User: What surface does this 74-residue minibinder cover on its target, an ABM domain-containing protein from Alphaproteobacteria?

Target: MIIRVFRATVRDDKIKEFKDFLTNTAVPHVRRQPGLVSVTAGLPRPDSPSTFCVVMVWESIEALQAFAGEDWEQAHVLPEEDPMVLSRQIDHYDMIGLLS

Starting binder: SEEEEKERGRRMAYALYVFAPGRFKKFIRWYAKKKGVTVKDPKPDNPNNPPEIKELLGNGKLFLEAFREFLDAQ

Folding the sequences together gives this model.
Amino acid sequence: MIIRVFRATVRDDKIKEFKDFLTNTAVPHVRRQPGLVSVTAGLPRPDSPSTFCVVMVWESIEALQAFAGEDWEQAHVLPEEDPMVLSRQIDHYDMIGLLS
Amino acid sequence: SEEEEKERGRRMAYALYVFAPGRFKKFIRWYAKKKGVTVKDPKPDNPNNPPEIKELLGNGKLFLEAFREFLDAQ
Repeated sequence: MIIRVFRATVRDDKIKEFKDFLTNTAVPHVRRQPGLVSVTAGLPRPDSPSTFCVVMVWESIEALQAFAGEDWEQAHVLPEEDPMVLSRQIDHYDMIGLLS
Repeated sequence: SEEEEKERGRRMAYALYVFAPGRFKKFIRWYAKKKGVTVKDPKPDNPNNPPEIKELLGNGKLFLEAFREFLDAQ
């Protein structure tokens, strides 16, 4: 199994809109994907202000590639002048097989 | 207003690219194939995007309608 961690720091005046994007569009779409094991989304806390987190577990690299595309590992430069997102990080980890 | 809805849809297109850039590219290539055009580097801000893709990415209502169709075709 492979873990995909998405993090994004969002403009202060776009926090509610980005929360709505995750809740109404991104997470529901991911949940329908074949080979998704779990998805957990996190809202900002005081110790990570304006920063969202989405943690996905996929059955296999093949399932993740079907969702994310063949270039799923590549760092993609944020669009200049992104209207909501100031910074983004996507990381992948092999899952420890001792979890339920 | 119509302009506000276009901008909201545009922000959603950028958010999808940031959240799932590979998924965004798969959607744009699917839409390009449907329109009979070629896209080399499907990014929201690529100046070389074909007119059909620029229209899609500059019109939030069109983007959301097309994205729903893409999801239904999966």

Advisor: It covers a hydrophobic patch formed by strand residues such as F6 and V54 and helix residues such as F21, A26 and V30. Target H29 and F67 lie nearby, as does the loop containing P79 and P83. Binder helix 1 makes most of the contacts, with others from helices 2 and 4. All structures and outcomes here are computed rather than measured, so every statement about binding is a prediction.

User: What happens with Y14Q and K25G together?

Advisor: Binder Y14, in helix 1, rests against target P79, D82 and P83, while K25, in helix 2, forms a salt bridge with target D71. Predicted binding is reduced relative to the start, and the variant cannot be placed reliably on the target. Losing the ring, losing the charge or putting flexible glycine in a helix could each be responsible.

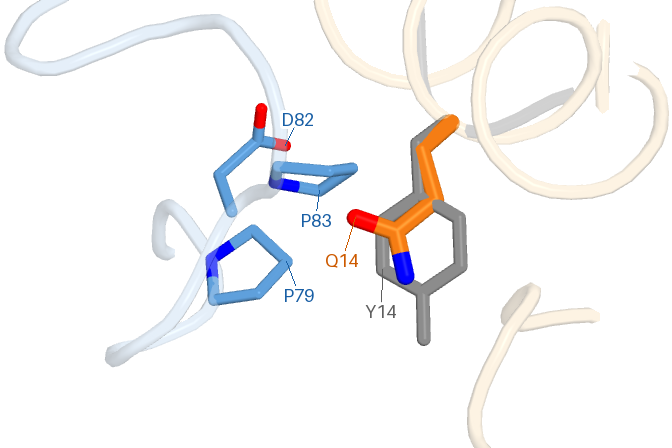
Y14Q beside target P79, D82 and P83, with the old side chain gray, the new one orange and target residues blue. The close-ups each come from a single predicted structure, whose polar contacts are dashed; the text follows the consensus of the predictions, so the two can differ.

User: What about L71E in helix 4?

Advisor: Binder L71 lies against target H29. The variant comes out behind the start in the prediction. Its position on the target is uncertain, so there are no dependable new contacts to explain why.

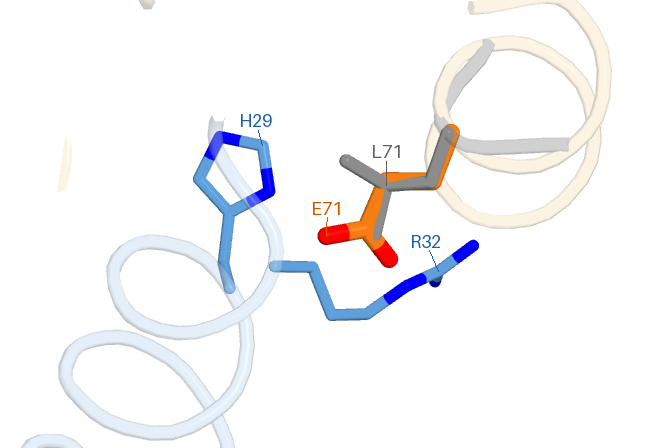
L71E laid onto the starting design's pose, near target H29 and R32.

User: How does Y17F with A20T fare?

Advisor: Binder Y17 touches target P79, and A20, in the loop after helix 1, touches target F67. This pair is predicted to bind more weakly than the start, which remains the running best. No trustworthy bound arrangement emerges, and the effect of removing the tyrosine hydroxyl cannot be separated from that of adding a branched residue to the loop.

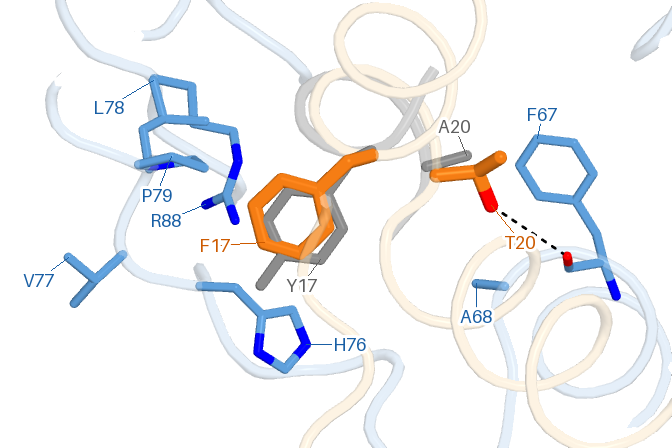
Y17F and A20T with target residues including F67, H76, P79 and R88.

User: And R23S?

Advisor: Binder R23, in helix 2, hydrogen-bonds to target H29 and leans on both H29 and F67. The modelled interface improves greatly, and this variant becomes the running best.

Serine keeps the hydrogen bond and packing with H29, and the position gains hydrogen bonding to the backbone of target F67, including from its own backbone. Elsewhere, binder Y14 picks up target E81, while binder F19 loses target L22. A small polar side chain probably satisfies the histidine while letting helix 2 settle more comfortably than a long arginine allows.

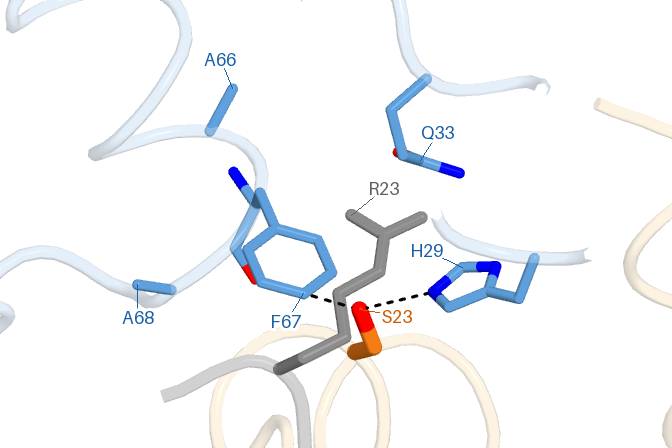
R23S near target H29, Q33, A66, F67 and A68.

User: With S23 carried forward, what does L64M do?

Advisor: Binder L64, in helix 4, only grazes target T25. Predicted binding is essentially unchanged, and the mutation is not kept. Methionine makes fuller contact with T25, and binder M12 gains contact with target F21, but these additions bring no evident benefit.

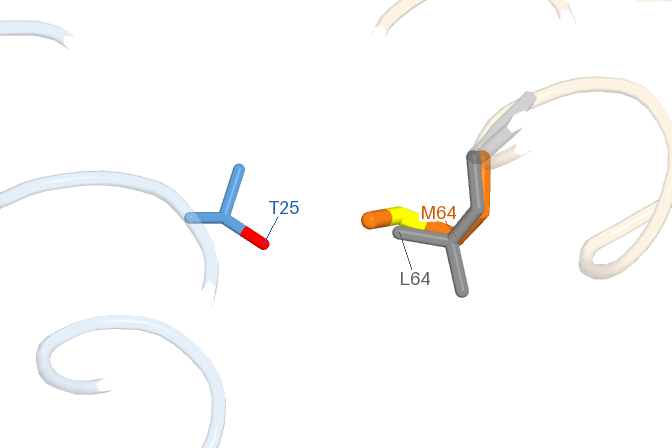
L64M beside target T25.

User: What about Y17R?

Advisor: The ring of binder Y17 sits against target P79. In the prediction, the variant scores far below the running best. Arginine gives up P79 and merely brushes target R88, while binder R10 and Y14 both lose their contacts with target E81. Aromatic rings stack well on proline, and that pairing may steady helix 1 along this target loop.

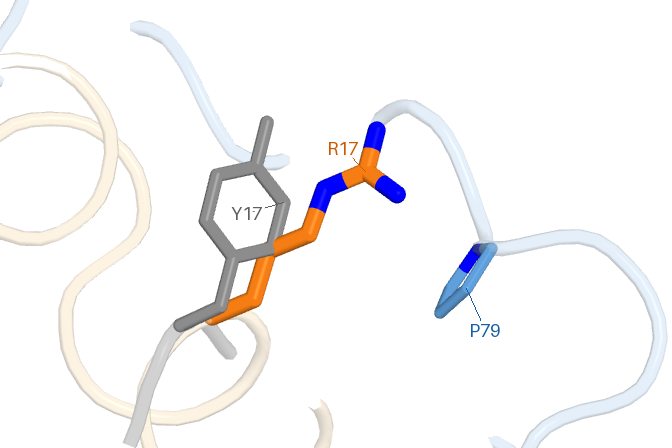
Y17R beside target P79.

User: What happens with F67Y on the binder?

Advisor: The binder's own F67, in helix 4, contacts target T25 and H29. Predicted binding is sharply reduced. Tyrosine touches the same residues, so the contacts do not explain the drop. One possibility is that the added hydroxyl is poorly accommodated there.

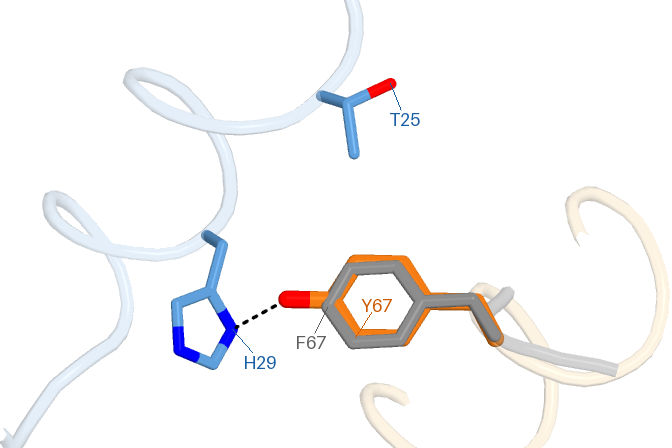
Binder F67Y near target T25 and H29.

User: How about A20L together with S23V?

Advisor: Binder A20 touches target F67, and S23 hydrogen-bonds to target H29 and the F67 backbone. The modelled interface deteriorates. Leucine adds contact with target A26, and binder F19 regains target L22, but valine touches H29 without any of serine's hydrogen bonds. The backbone bond between binder G22 and target A68 also disappears. The lost polar contacts plausibly outweigh the extra packing, though neither mutation is tested alone.

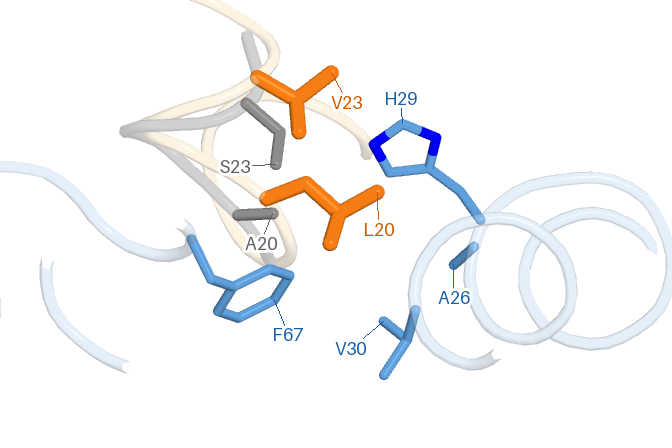
A20L and S23V with target A26, H29, V30 and F67.

User: And A15S?

Advisor: Binder A15, in helix 1, sits against target F21. The variant comes out behind the running best in the prediction. Serine still touches F21, so the likely cost is placing a hydroxyl, which prefers water or a hydrogen-bond partner, against a nonpolar ring.

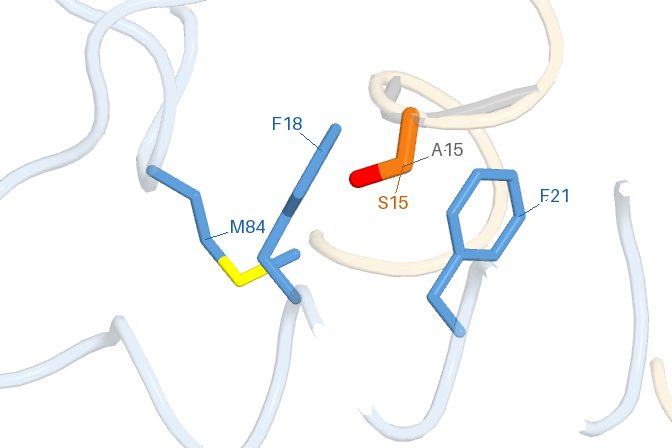
A15S near target F18, F21 and M84.

User: What does R11Q do?

Advisor: Binder R11 forms a salt bridge with target E17 and lies along K14, E17, P83 and M84. The prediction is about level with the running best, so arginine stays. Glutamine retains only P83 and M84. The salt bridge seems to add little overall, perhaps because the positive charge of target K14 nearby offsets it.

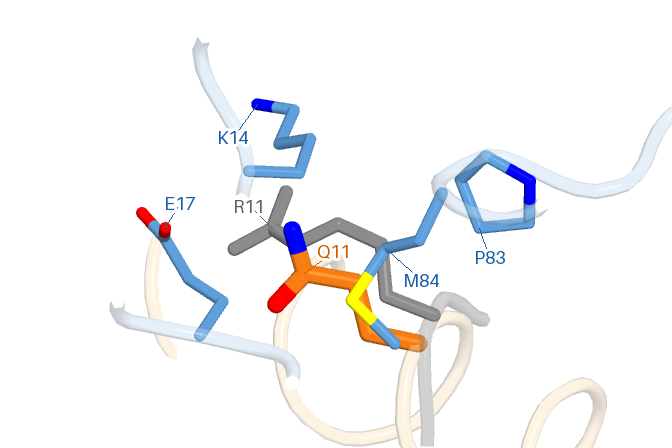
R11Q with target K14, E17, P83 and M84.

User: What about F19L?

Advisor: Binder F19, at the end of helix 1, reaches among target F6, F21, A26, V30, V54, M56 and F67. The variant is predicted to bind much more weakly. Leucine holds on to F6, F21 and A26 but loses the rest. Being hydrophobic is apparently not enough in this pocket, which seems to need the reach and breadth of the ring.

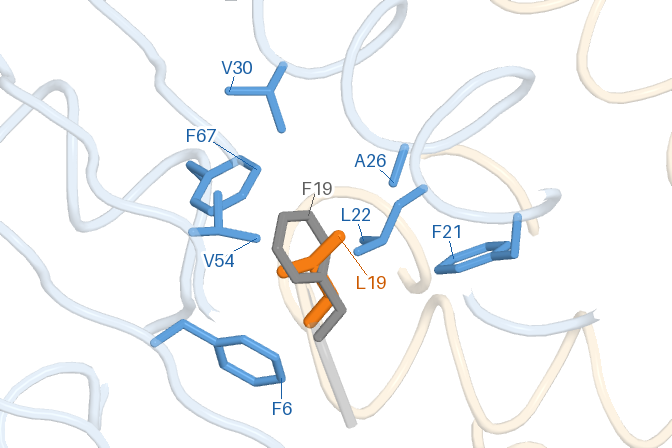
F19L among target F6, F21, L22, A26, V30, V54 and F67.

User: How do P21S and K26R fare together?

Advisor: Both are in binder helix 2, where P21 lightly touches target A68 and H76, and K26 hydrogen-bonds to the backbone of target A66. Predicted binding is improved, and both mutations join R23S in the running best.

Arginine hydrogen-bonds to the backbones of target A66 and F67 and also rests against F67, while S21 has no consistent target contact in this model. Binder V18 gains target P79. The contact of binder Y14 with target E81 is lost, as are the backbone-to-backbone bonds from binder G22 to target A68 and from binder S23 to target F67. Arginine's broad tip can span neighbouring carbonyls, which is a plausible source of the gain, but replacing proline could matter too.

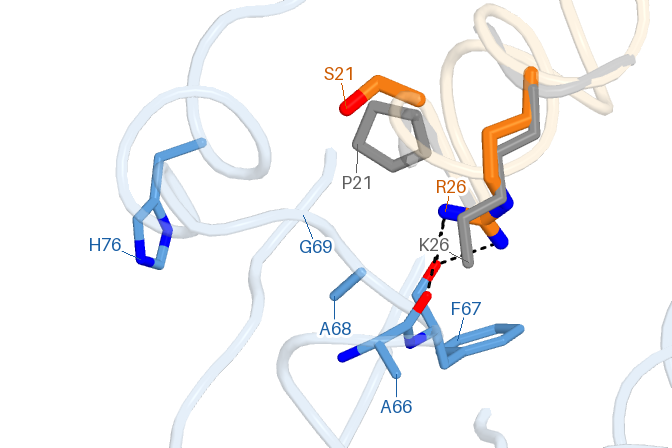
K26R and P21S near target A66, F67, A68, G69 and H76.

User: What happens with R10N?

Advisor: Binder R10 hydrogen-bonds to the backbone of target E81 and contacts P83. The modelled interface is about as good as before, and R10 is retained. The shorter asparagine loses the bond and scarcely reaches P83, suggesting that these contacts contribute little.

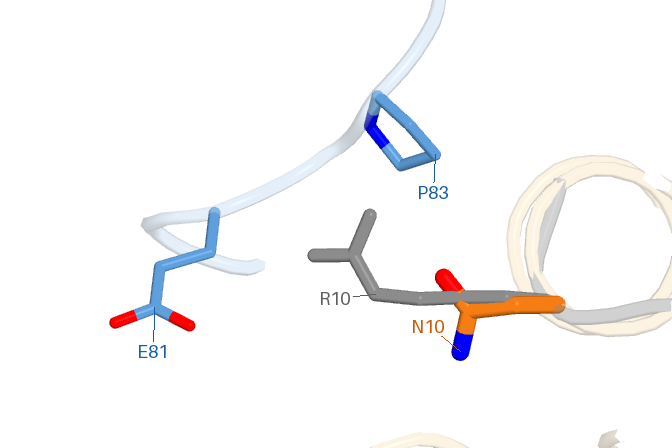
R10N beside target E81 and P83.

User: What does L71E do on the current running best?

Advisor: Here binder L71 touches target H29 and R32. The variant comes out ahead in the prediction, and E71 is carried forward. Glutamate keeps both contacts and adds a hydrogen bond to H29 and a salt bridge with R32, so its carboxylate probably suits this polar, basic patch better than leucine does.

The same mutation reduces predicted binding in the starting design. The two backgrounds differ by P21S, R23S and K26R, so its value seems to depend on helix 2, perhaps because positions 23 and 71 both meet target H29.

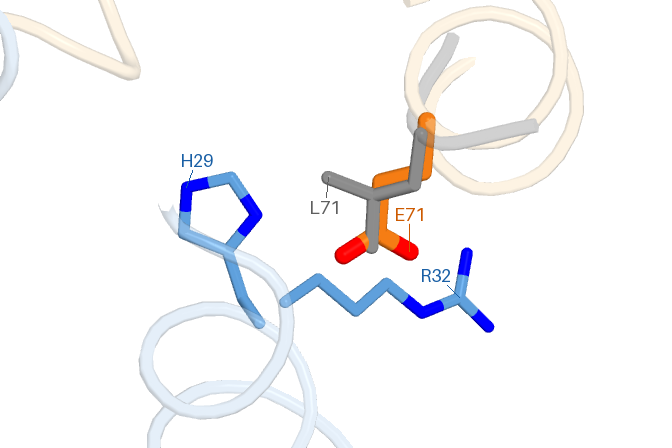
L71E with target H29 and R32.

User: And S23Y?

Advisor: Binder S23 touches target H29 and hydrogen-bonds to it. The modelled interface deteriorates badly. Tyrosine still contacts H29 but loses that hydrogen bond, although the backbone-to-backbone bonds to target F67 and A68 return. Those bonds evidently cannot compensate. Taken with the arginine and valine variants, this suggests that position 23 needs both small size and a hydrogen bond to H29.

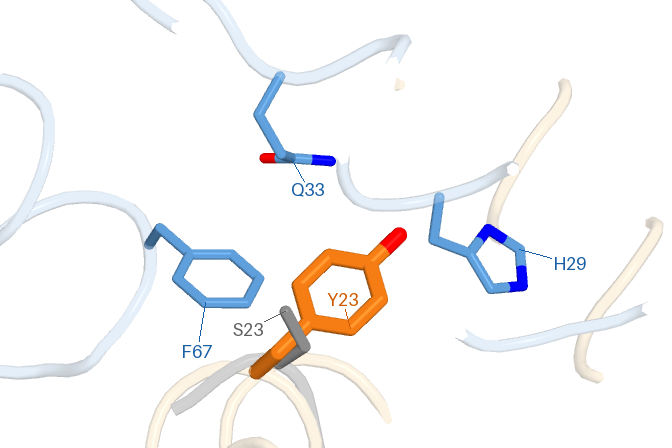
S23Y near target H29, Q33 and F67.

User: What about R11L with Y14H?

Advisor: Binder R11 pairs with target E17 and also touches K14, P83 and M84, while Y14 lies against target P79, D82 and P83. Predicted binding is roughly unchanged, and neither mutation is kept. Leucine preserves arginine's packing without the salt bridge, and histidine contacts only P83. Binder F19 gains target M56, and binder R10 loses its bond to target E81. Both positions appear tolerant, although opposing effects could be cancelling.

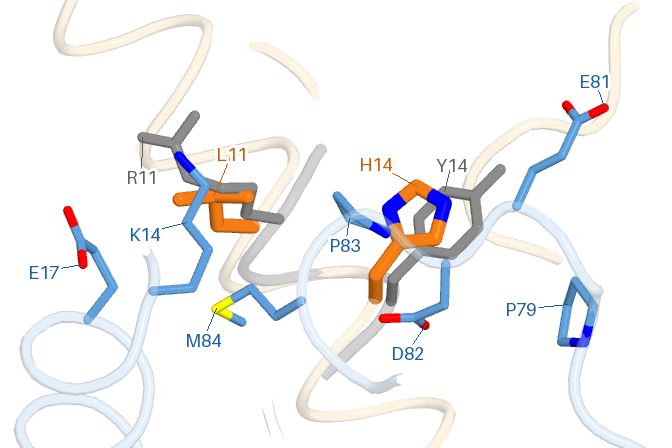
R11L and Y14H with target residues including K14, E17, P79, D82, P83 and M84.

User: Which design is best overall?

Advisor: It is the one carrying P21S, R23S, K26R and L71E. It is predicted to bind far more tightly than the start, and its interface is modelled with confidence. In that model, binder S21 also hydrogen-bonds to target H76, and binder D72 joins E71 in pairing with target R32.

Final binder: SEEEEKERGRRMAYALYVFASGSFKRFIRWYAKKKGVTVKDPKPDNPNNPPEIKELLGNGKLFLEAFREFEDAQ

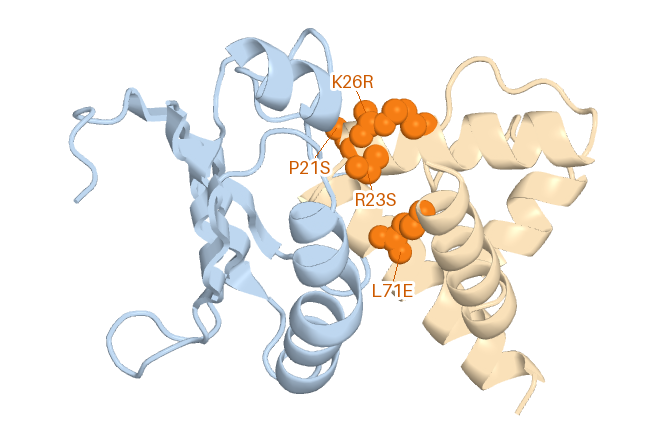
The whole final complex, with the target pale blue, the binder pale orange and the side chains that differ from the start as orange spheres.

User: What does this target want from a binder?

Advisor: The predictions favor a nonpolar face on binder helix 1, with phenylalanine at 19 filling the hydrophobic pocket, alanine at 15 against target F21 and tyrosine at 17 against target P79. Binder V18 also makes broad contact, though no variant tests it. On helix 4, they favor phenylalanine at 67 against target T25 and H29.

Around those residues, they favor well-placed polar groups: a small serine at 23 bonding to target H29, arginine at 26 reaching the target backbone (assessed only together with serine at 21), and, with that helix 2 in place, glutamate at 71 facing target H29 and R32. Binder positions 10, 11 and 64 tolerate the replacements tried.

The predictions argue against shrinking binder F19, adding a hydroxyl at 15 or 67, putting arginine at 17, or placing a bulky side chain at 23.